# Nanobody changes at the surface of a MarR family regulator

The target is a MarR family winged helix-turn-helix transcriptional regulator from Marivivens. All structures and outcomes here are computed from predicted interfaces, not measured.

Target sequence: MASPSVGELMTRFGMAAQLFQTRLEAGLAPYGLTIPQMSVLSHLVALAKPLRVTEIARAVEVGQPAVTKMLTKFENAGWVGFITSAEDRRSKAVVATDNGRKLLAEVQQSIFPTLGGFFSEWKSEDLANFSEYLKKVIQLMDDRPQTNI

Starting nanobody: QVQLVESGGGLVQAGGSLRLSCAASGRTFSLVLMGWFRQAQGKEREFVATINLENGVTYYTNSVKGRFTISRDDATNTVYLQMNSLKPEDTAIYYCAAIDEEDVKRNPIFLFFVYWGQGTQVTVSS

Computed backbone of the complex, before any changes:
Amino acid sequence: MASPSVGELMTRFGMAAQLFQTRLEAGLAPYGLTIPQMSVLSHLVALAKPLRVTEIARAVEVGQPAVTKMLTKFENAGWVGFITSAEDRRSKAVVATDNGRKLLAEVQQSIFPTLGGFFSEWKSEDLANFSEYLKKVIQLMDDRPQTNI
Amino acid sequence: QVQLVESGGGLVQAGGSLRLSCAASGRTFSLVLMGWFRQAQGKEREFVATINLENGVTYYTNSVKGRFTISRDDATNTVYLQMNSLKPEDTAIYYCAAIDEEDVKRNPIFLFFVYWGQGTQVTVSS
């Protein structure tokens, strides 16, 4: 079996990434969420501790003004709250609310079967190999400093 | 590098109780969130409950609130799901899942649980 060319691999990787993003966007649309918004919410829920806007922006690689705008929307929707930092009363930290956690769980429950379902006919060994190769690709492409959230 | 093993499943009559356990092994010190999912035959996998391993905060899907309790052993990364007042609709394979700190720190997009167990069958007879 002939090996694919690097150009072919790059083309297929780009196509797969775009299709994945398109499907994720479609899954988020009924909830009024964009991918960056879902990323912010998921990190707040997963870490389950107060985070400053700068920490959020660094974790999700989005500019602080965009994060602040998202958080204002989330606060108005009741998904996050702001609390005053004990270390600096002018500094505010962000927490997910119970409604934000509920929203995240509902979104994940809605999207997980759809995206995971594409792999439902794959053998376990093929899934493991694919995951390992994706880890290698991520390691090779990721030149970011590790964040300290 | 993290392995999750569920236990405690079985056959139980409606109204009964079961306690599921999820033992985590390997590089467990970096785990930040663990939870339970379930998949009934012919249906999609659905979220059941989560617990944050640093602060103990829990969350439940609406259909199990008041009946199921997720908890952990403070001394280990073993997580439990106490299931009370079981209904035939709770019949499913129950999966344990986890996210570690590196997944949160390095993933700027969308977080899914990365580590999964093989599942344990819970069957509730009428």
């Amino acid at each position: 079996m002939a090996s694919p060319s690097v150009g072919e691999l790059m083309t297929r990787f780009g196509m797969a990434a775009q299709l994945f993003q398109t499907r994720l966007e479609a899954g988020l649309a009924p909830y009024g969420l964009t991918i960056p918004q879902m990323s912010v919410l998921s990190h707040l829920v997963a870490l389950a501790k107060p985070l400053r806007v700068t920490e959020i922006a660094r974790a999700v690689e989005v500019g602080q003004p965009a994060v602040t705008k998202m958080l204002t929307k989330f606060e108005n929707a009741g998904w996050v709250g702001f609390i005053t930092s004990a270390e600096d009363r002018r500094s505010k930290a962000v927490v997910a609310t119970d409604n934000g956690r509920k929203l995240l769980a509902e979104v994940q429950q809605s999207i997980f079967p759809t995206l995971g379902g594409f792999f439902s006919e794959w053998k376990s060994e093929d899934l493991a190999n694919f995951s390992e190769y994706l880890k290698k690709v991520i390691q090779l492409m990721d030149d970011r400093p590790q964040t300290n959230i | 590098q993290v392995q999750l093993v569920e236990s405690g499943g079985g056959l139980v009559q409606a109204g009964g109780s079961l306690r599921l356990s999820c033992a985590a092994s390997g590089r467990t010190f970096s785990l930040v969130l663990m939870g339970w999912f379930r998949q009934a035959q012919g249906k999609e996998r659905e979220f059941v409950a989560t617990i944050n391993l640093e602060n103990g905060v829990t969350y439940y899907t609406n259909s199990v609130k008041g009946r199921f309790t997720i908890s952990r052993d403070d001394a280990t990364n073993t997580v439990y799901l106490q299931m009370n007042s079981l209904k035939p609709e709770d019949t499913a394979i129950y999966y344990c899942a986890a996210i570690d700190e590196e997944d949160v720190k390095r993933n700027p997009i969308f977080l899914f649980f990365v580590y999964w167990g093989q599942g344990t069958q819970v069957t509730v007879s009428s």

Numbering is sequential along each chain, not an antibody scheme. The binder's CDR3 lies across target helices bearing Leu24, Met38, Ser39 and His43, and forms a salt bridge with target Asp142. CDR2 meets the target loop at Ala48 and the helix at Arg101, while the framework reaches target Ala105 and Pro113.

Each design changes binder residues in the parent sequence, the best one so far.

## CDR3 and the target helices

Q: Lys105 rests against target Thr147 and Asn148, and the Ile109 backbone hydrogen-bonds to target Ser39. What does K105N/I109Q do?

A: The modelled interface improves, and both changes are kept. Gln109 hydrogen-bonds to target Gln21 and meets Ile35, while Asn105 only grazes the target. The new bond may help, though neither change is tested alone.

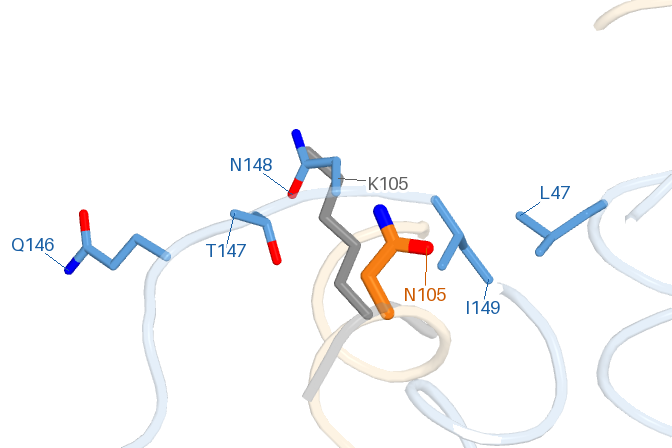
K105N near target Thr147 and Asn148, with the old side chain gray, the new one orange and target residues blue. Dashes in these pictures mark polar contacts in a single prediction; a bond that most other predictions lack is treated as absent in the text.

Q: The Asn107 backbone bonds to target His43, and Phe110 now brushes target Ser39 and Ser42. How does N107Y/F110L fare?

A: It ranks lower, so the parent sequence stays. No reliable pose emerges, leaving the loss unexplained.

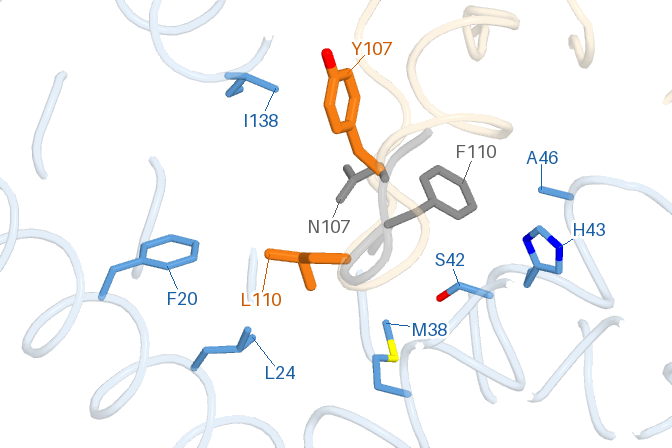
N107Y/F110L near target Met38, Ser42 and His43.

Q: Val32 skims target Ala46, Asn105 skims target Leu47, and Asn107 bonds to target His43. What about V32L/N105R/N107Y?

A: Predicted affinity rises, and this becomes the parent sequence. In a shifted pose, Tyr107 hydrogen-bonds to target Asp142. Arg105 lies against target Leu47 and bonds to the Ile149 backbone, while Leu32 makes little contact. These gains plausibly outweigh placing arginine near the target's positive Lys49.

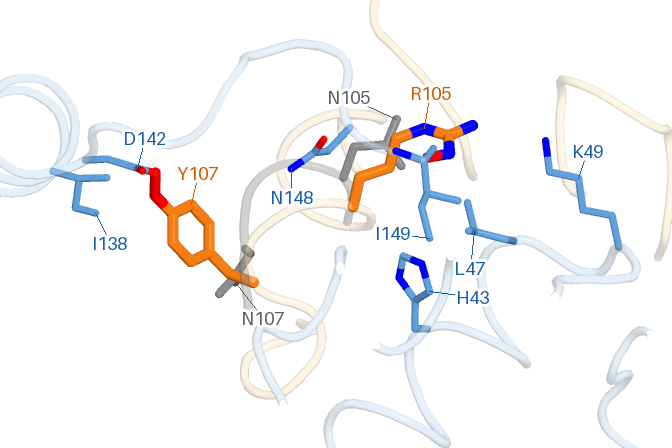
N105R/N107Y near target Leu47, Lys49 and Asp142.

Q: Gln109 now touches target Ile35 and bonds to Ser39, while Val114 has no lasting contact. What follows from Q109L/V114L?

A: The design comes out ahead in the prediction, and both changes carry forward. Leu109 settles against target Met38 and Ser39, and the binder's Val104 regains a backbone bond to target His43. Leucine probably suits the nonpolar methionine, although Leu114, still without steady contact, could contribute indirectly.

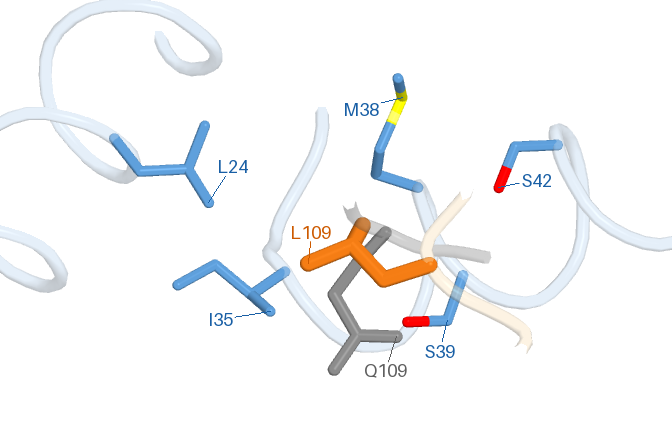
Q109L near target Ile35, Met38 and Ser39.

## The CDR loops around target Ala46 and Lys49

Q: Leu33 touches target Ala46, Tyr59 covers target Asp98, Arg101 and Lys102, and Pro108 meets target Ser42, His43 and Val60. How does L33G/Y59S/P108H compare?

A: It ranks far lower and is dropped. The pose moves, Gly33 and Ser59 lose their contacts, and His108 meets target Val60 and Ser39. Removing two large side chains and a loop-stiffening proline could each be costly.

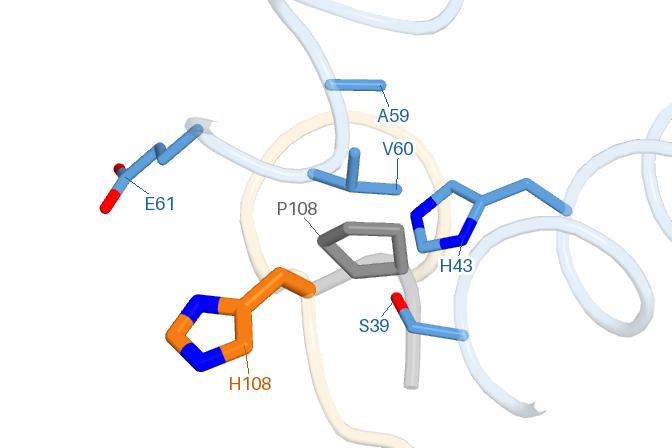
P108H near target Ser39, His43 and Val60.

Q: Arg105 leans on target Leu47, and the binder's Phe112 on target Ile111 and Phe112. What happens with R105L/F112D?

A: The modelled interface deteriorates sharply. The binder shifts, Leu105 moves to target His43 and Ala59, and Asp112 finds no steady partner. A carboxylate is probably a poor match for the hydrophobic patch that the ring covered.

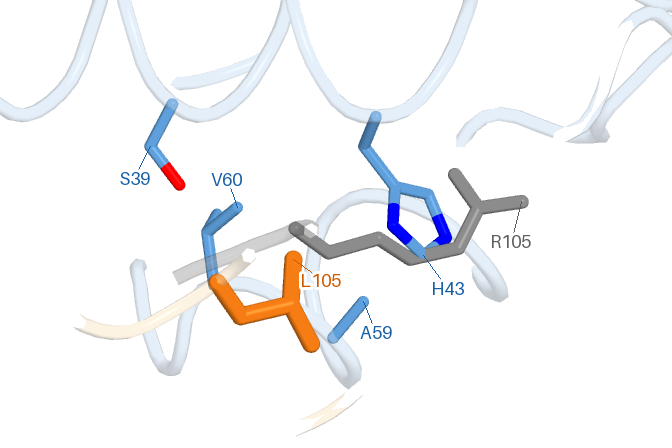
R105L near target His43 and Ala59, with the old binder laid onto the new pose.

Q: Glu54 forms a salt bridge with target Lys49. Phe110 contacts target Ser42, Ala46 and Leu104, with backbone bonds to Ser42 and Gln108. What does E54L/F110L bring?

A: Predicted affinity falls steeply. Leu54 makes no lasting contact, and Leu110 keeps only the bond to target Ser42. Losing the negative charge near target Lys49 may matter, particularly alongside a loosened CDR3.

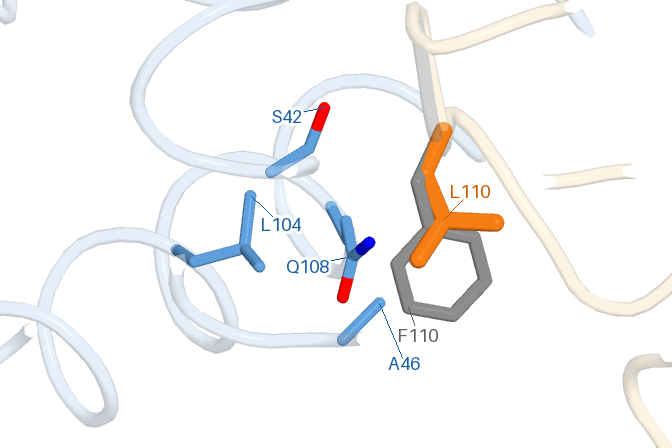
F110L near target Ser42, Leu104 and Gln108.

Q: Val104 touches target Ala46 and Leu47 and bonds to His43, while Arg105 also touches target Leu47. Where does V104T/R105S land?

A: It comes out far behind in the prediction, with no dependable pose. One guess is that two small hydroxyl side chains cover this nonpolar patch poorly.

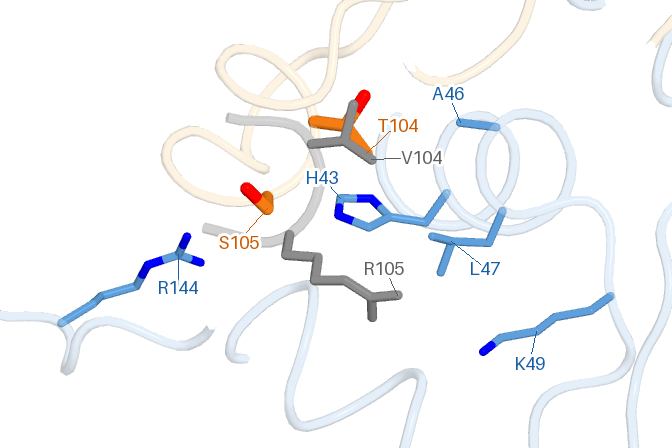
V104T/R105S near target His43, Ala46 and Leu47.

Q: With Arg105 on target Leu47 and Phe110 among target Ser42, Ala46 and Leu104, what does R105V/F110L do?

A: This design ranks far below the parent sequence. Val105 only brushes target Leu47 and Ala59, and Leu110 loses both backbone bonds. Shortening the two side chains together may unseat the loop.

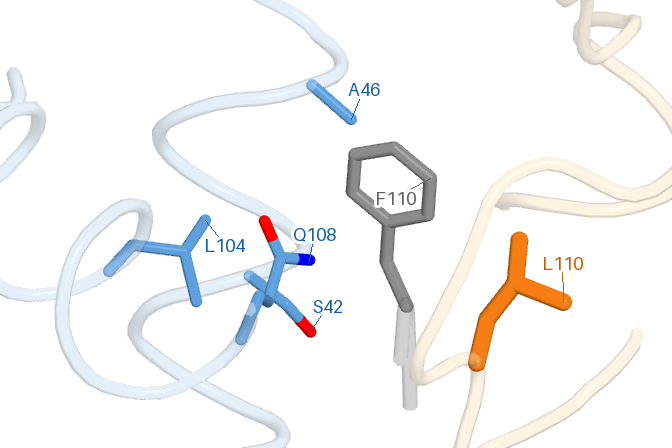
F110L near target Ser42, Ala46 and Leu104.

## The helical face and its margins

Q: Phe29 has no steady contact, Glu54 pairs with target Lys49, and Leu109 sits on target Met38 and Ser39. How does F29S/E54D/L109F fare?

A: Predicted affinity falls. Phe109 reaches target Phe20, Leu24, Ile35 and Met38, but its neighbours lose backbone bonds to target Ser42 and Gln108. Neither Ser29 nor Asp54 holds a contact. The larger ring may gain its packing by displacing the loop.

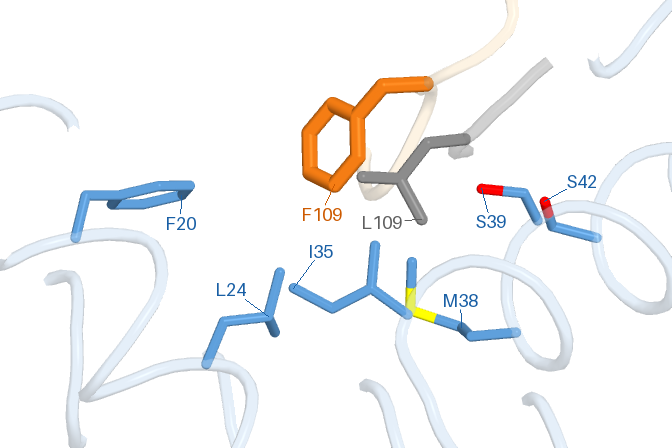
L109F near target Phe20, Leu24 and Met38.

Q: Neither Asp103 nor Phe113 touches the target consistently. What comes of D103L/F113Y?

A: The design ranks higher and becomes the parent sequence. Neither new residue makes steady contact, but the binder's Phe47 now rests on target Ala105, and its Arg106 on target Arg144. An effect on loop shape is possible, though the contacts do not establish it.

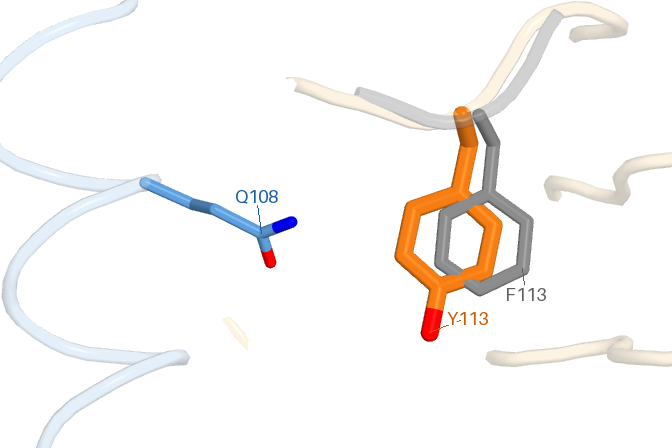
F113Y near target Gln108.

Q: Tyr59 spans target Asp98, Arg101 and Lys102, while Tyr107 touches target Ile138 and bonds to Asp142. What about Y59R/Y107R?

A: The modelled interface deteriorates greatly. In a shifted pose, Arg107 leaves that site for a salt bridge with target Glu61, and Arg59 sits beside target Arg101. Charge repulsion and lost aromatic packing likely outweigh the new pairing.

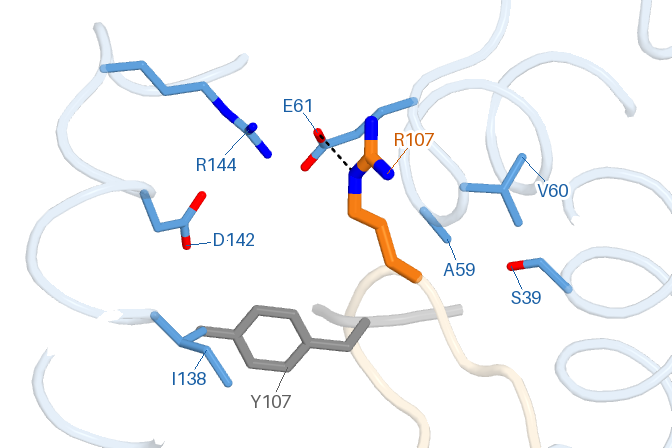
Y107R with target Glu61, Ile138 and Asp142.

## CDR3 between target Ser42 and Asp142

Q: Val104 engages target His43, Ala46 and Leu47, and Leu109 lies on target Met38 and Ser39. How does V104A/L109T compare?

A: Predicted affinity falls a long way. The pose shifts, and Ala104 scarcely reaches the target. Thr109 bonds to target Ser39 and touches Ile35 but leaves Met38. The added hydrogen bonding apparently cannot replace the lost nonpolar bulk.

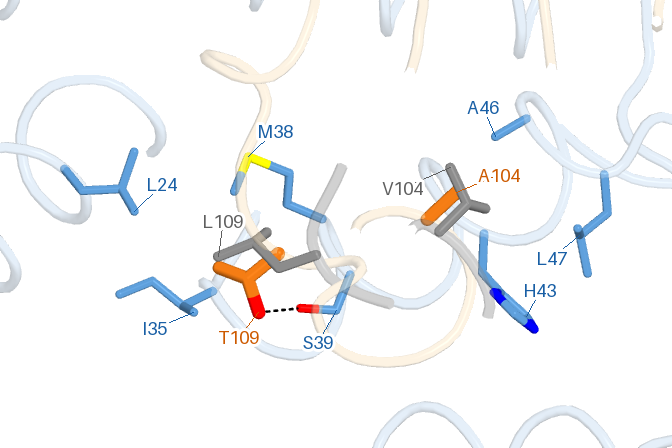
V104A/L109T near target Met38, Ser39 and Ala46.

Q: Glu54 pairs with target Lys49, and Phe110 nestles against target Ser42, Ala46 and Leu104. What happens with E54D/F110L?

A: The prediction is about level, and the parent sequence stays. Leu110 loses the ring's packing but keeps the backbone bonds to target Ser42 and Gln108. Asp54 only grazes target Lys49 but remains negative. This suggests that neither the ring nor the close salt bridge is essential here.

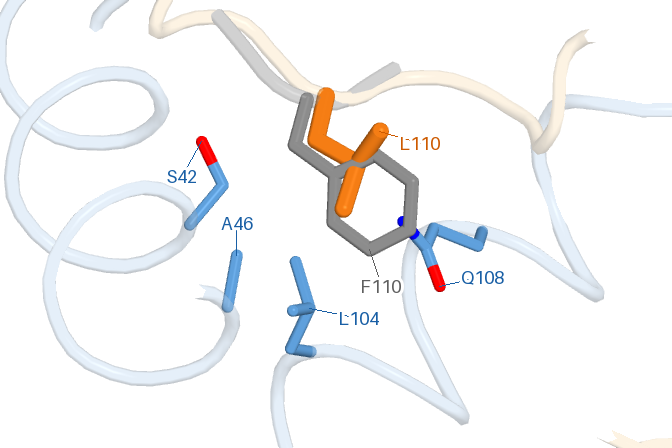
F110L near target Ser42, Ala46 and Gln108.

Q: Leu109 touches target Met38 and Ser39, and the Phe110 backbone bonds to target Ser42 and Gln108. What does L109H/F110Y do?

A: It comes out behind in the prediction. His109 retains only target Ser39, while Tyr110 skims target Met38 and loses both bonds. More polar rings may fit this partly hydrophobic surface less well.

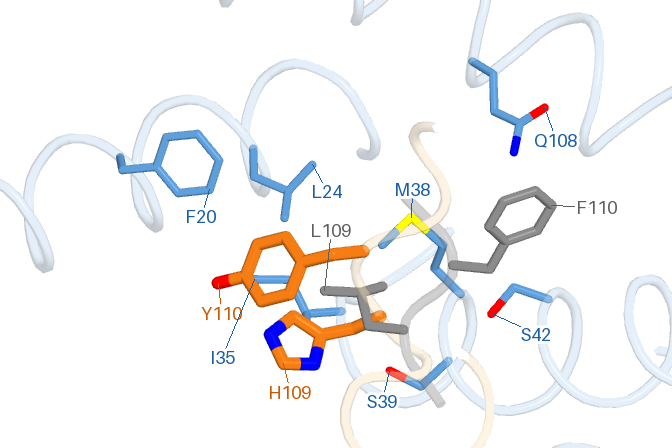
L109H/F110Y near target Met38, Ser39 and Ser42.

Q: Arg106 forms a salt bridge with target Asp142 and bonds to Arg144, while Phe110 bonds to target Ser42 and Gln108. Where does R106T/F110E rank?

A: It ranks far lower, and its pose is too uncertain to read. Plausible costs are removing the partner of target Asp142 and putting a charge where a ring met nonpolar residues.

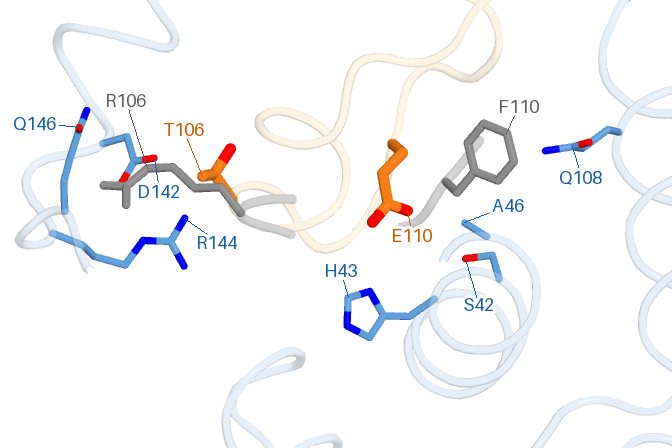
R106T/F110E laid onto the earlier design's pose, near target Ser42, Gln108 and Asp142.

Q: Ile99 has no lasting contact, Tyr107 meets target Ile138 and Asp142, and Leu109 meets target Met38 and Ser39. What follows from I99T/Y107S/L109F?

A: The modelled interface deteriorates markedly. The binder shifts, Ser107 just brushes target Ser39 and His43, and Thr99 holds no contact. Phe109 reaches target Phe20 and Leu24, which seemingly cannot make up for losses that include the tyrosine's contacts.

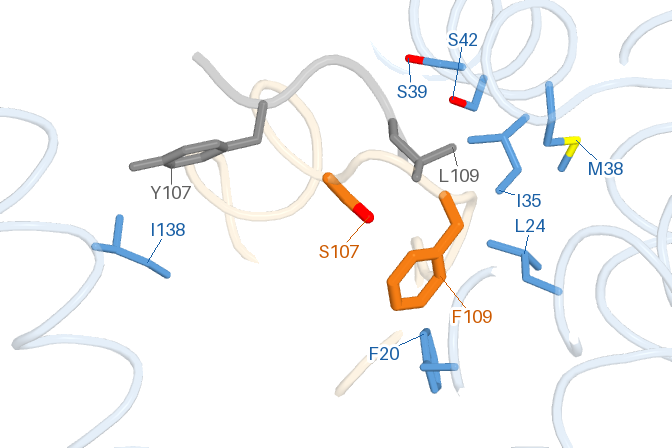
Y107S/L109F with target Phe20, Leu24 and Ile138.

## The whole interface

The best design is the one produced by D103L/F113Y. It carries V32L/D103L/K105R/N107Y/I109L/F113Y/V114L and ranks far higher than the start, with a confidently predicted interface.

Final sequence: QVQLVESGGGLVQAGGSLRLSCAASGRTFSLLLMGWFRQAQGKEREFVATINLENGVTYYTNSVKGRFTISRDDATNTVYLQMNSLKPEDTAIYYCAAIDEELVRRYPLFLFYLYWGQGTQVTVSS

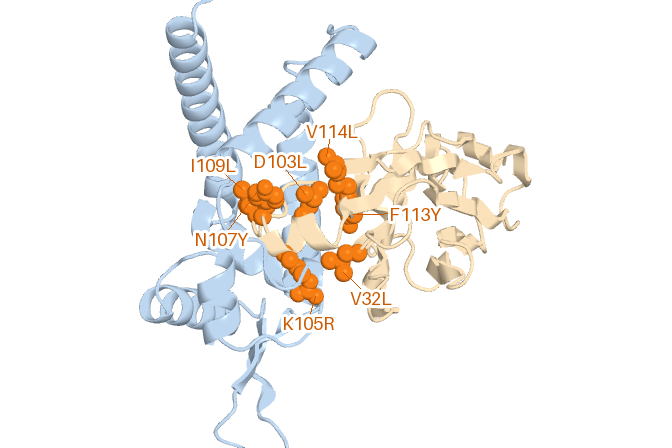
The final complex, with the target pale blue, the binder pale orange and side chains that differ from the start as orange spheres.

The predictions favor a largely hydrophobic CDR3: Val104 on target Ala46 and Leu47, Pro108 on target His43 and Val60, Leu109 on target Met38, Leu111 on target Phe20 and Leu24, and Phe112 on the target's own Phe112. Binder position 110 favors a nonpolar residue that preserves backbone bonds to target Ser42 and Gln108. Phenylalanine does so, and leucine does in only one combination.

Around this core, they favor Arg106 and Tyr107 at target Asp142, a long Arg105 over target Leu47, Leu33 on target Ala46, an aromatic Tyr59 against target Arg101, and an acidic residue at 54 near target Lys49.

Because changes always come in groups, these preferences are inferences. The predictions generally disfavor shrinking the packing residues, adding charge at binder positions 110 or 112, placing a positive charge at 59, and exchanging Leu109 for a ring or a small polar side chain.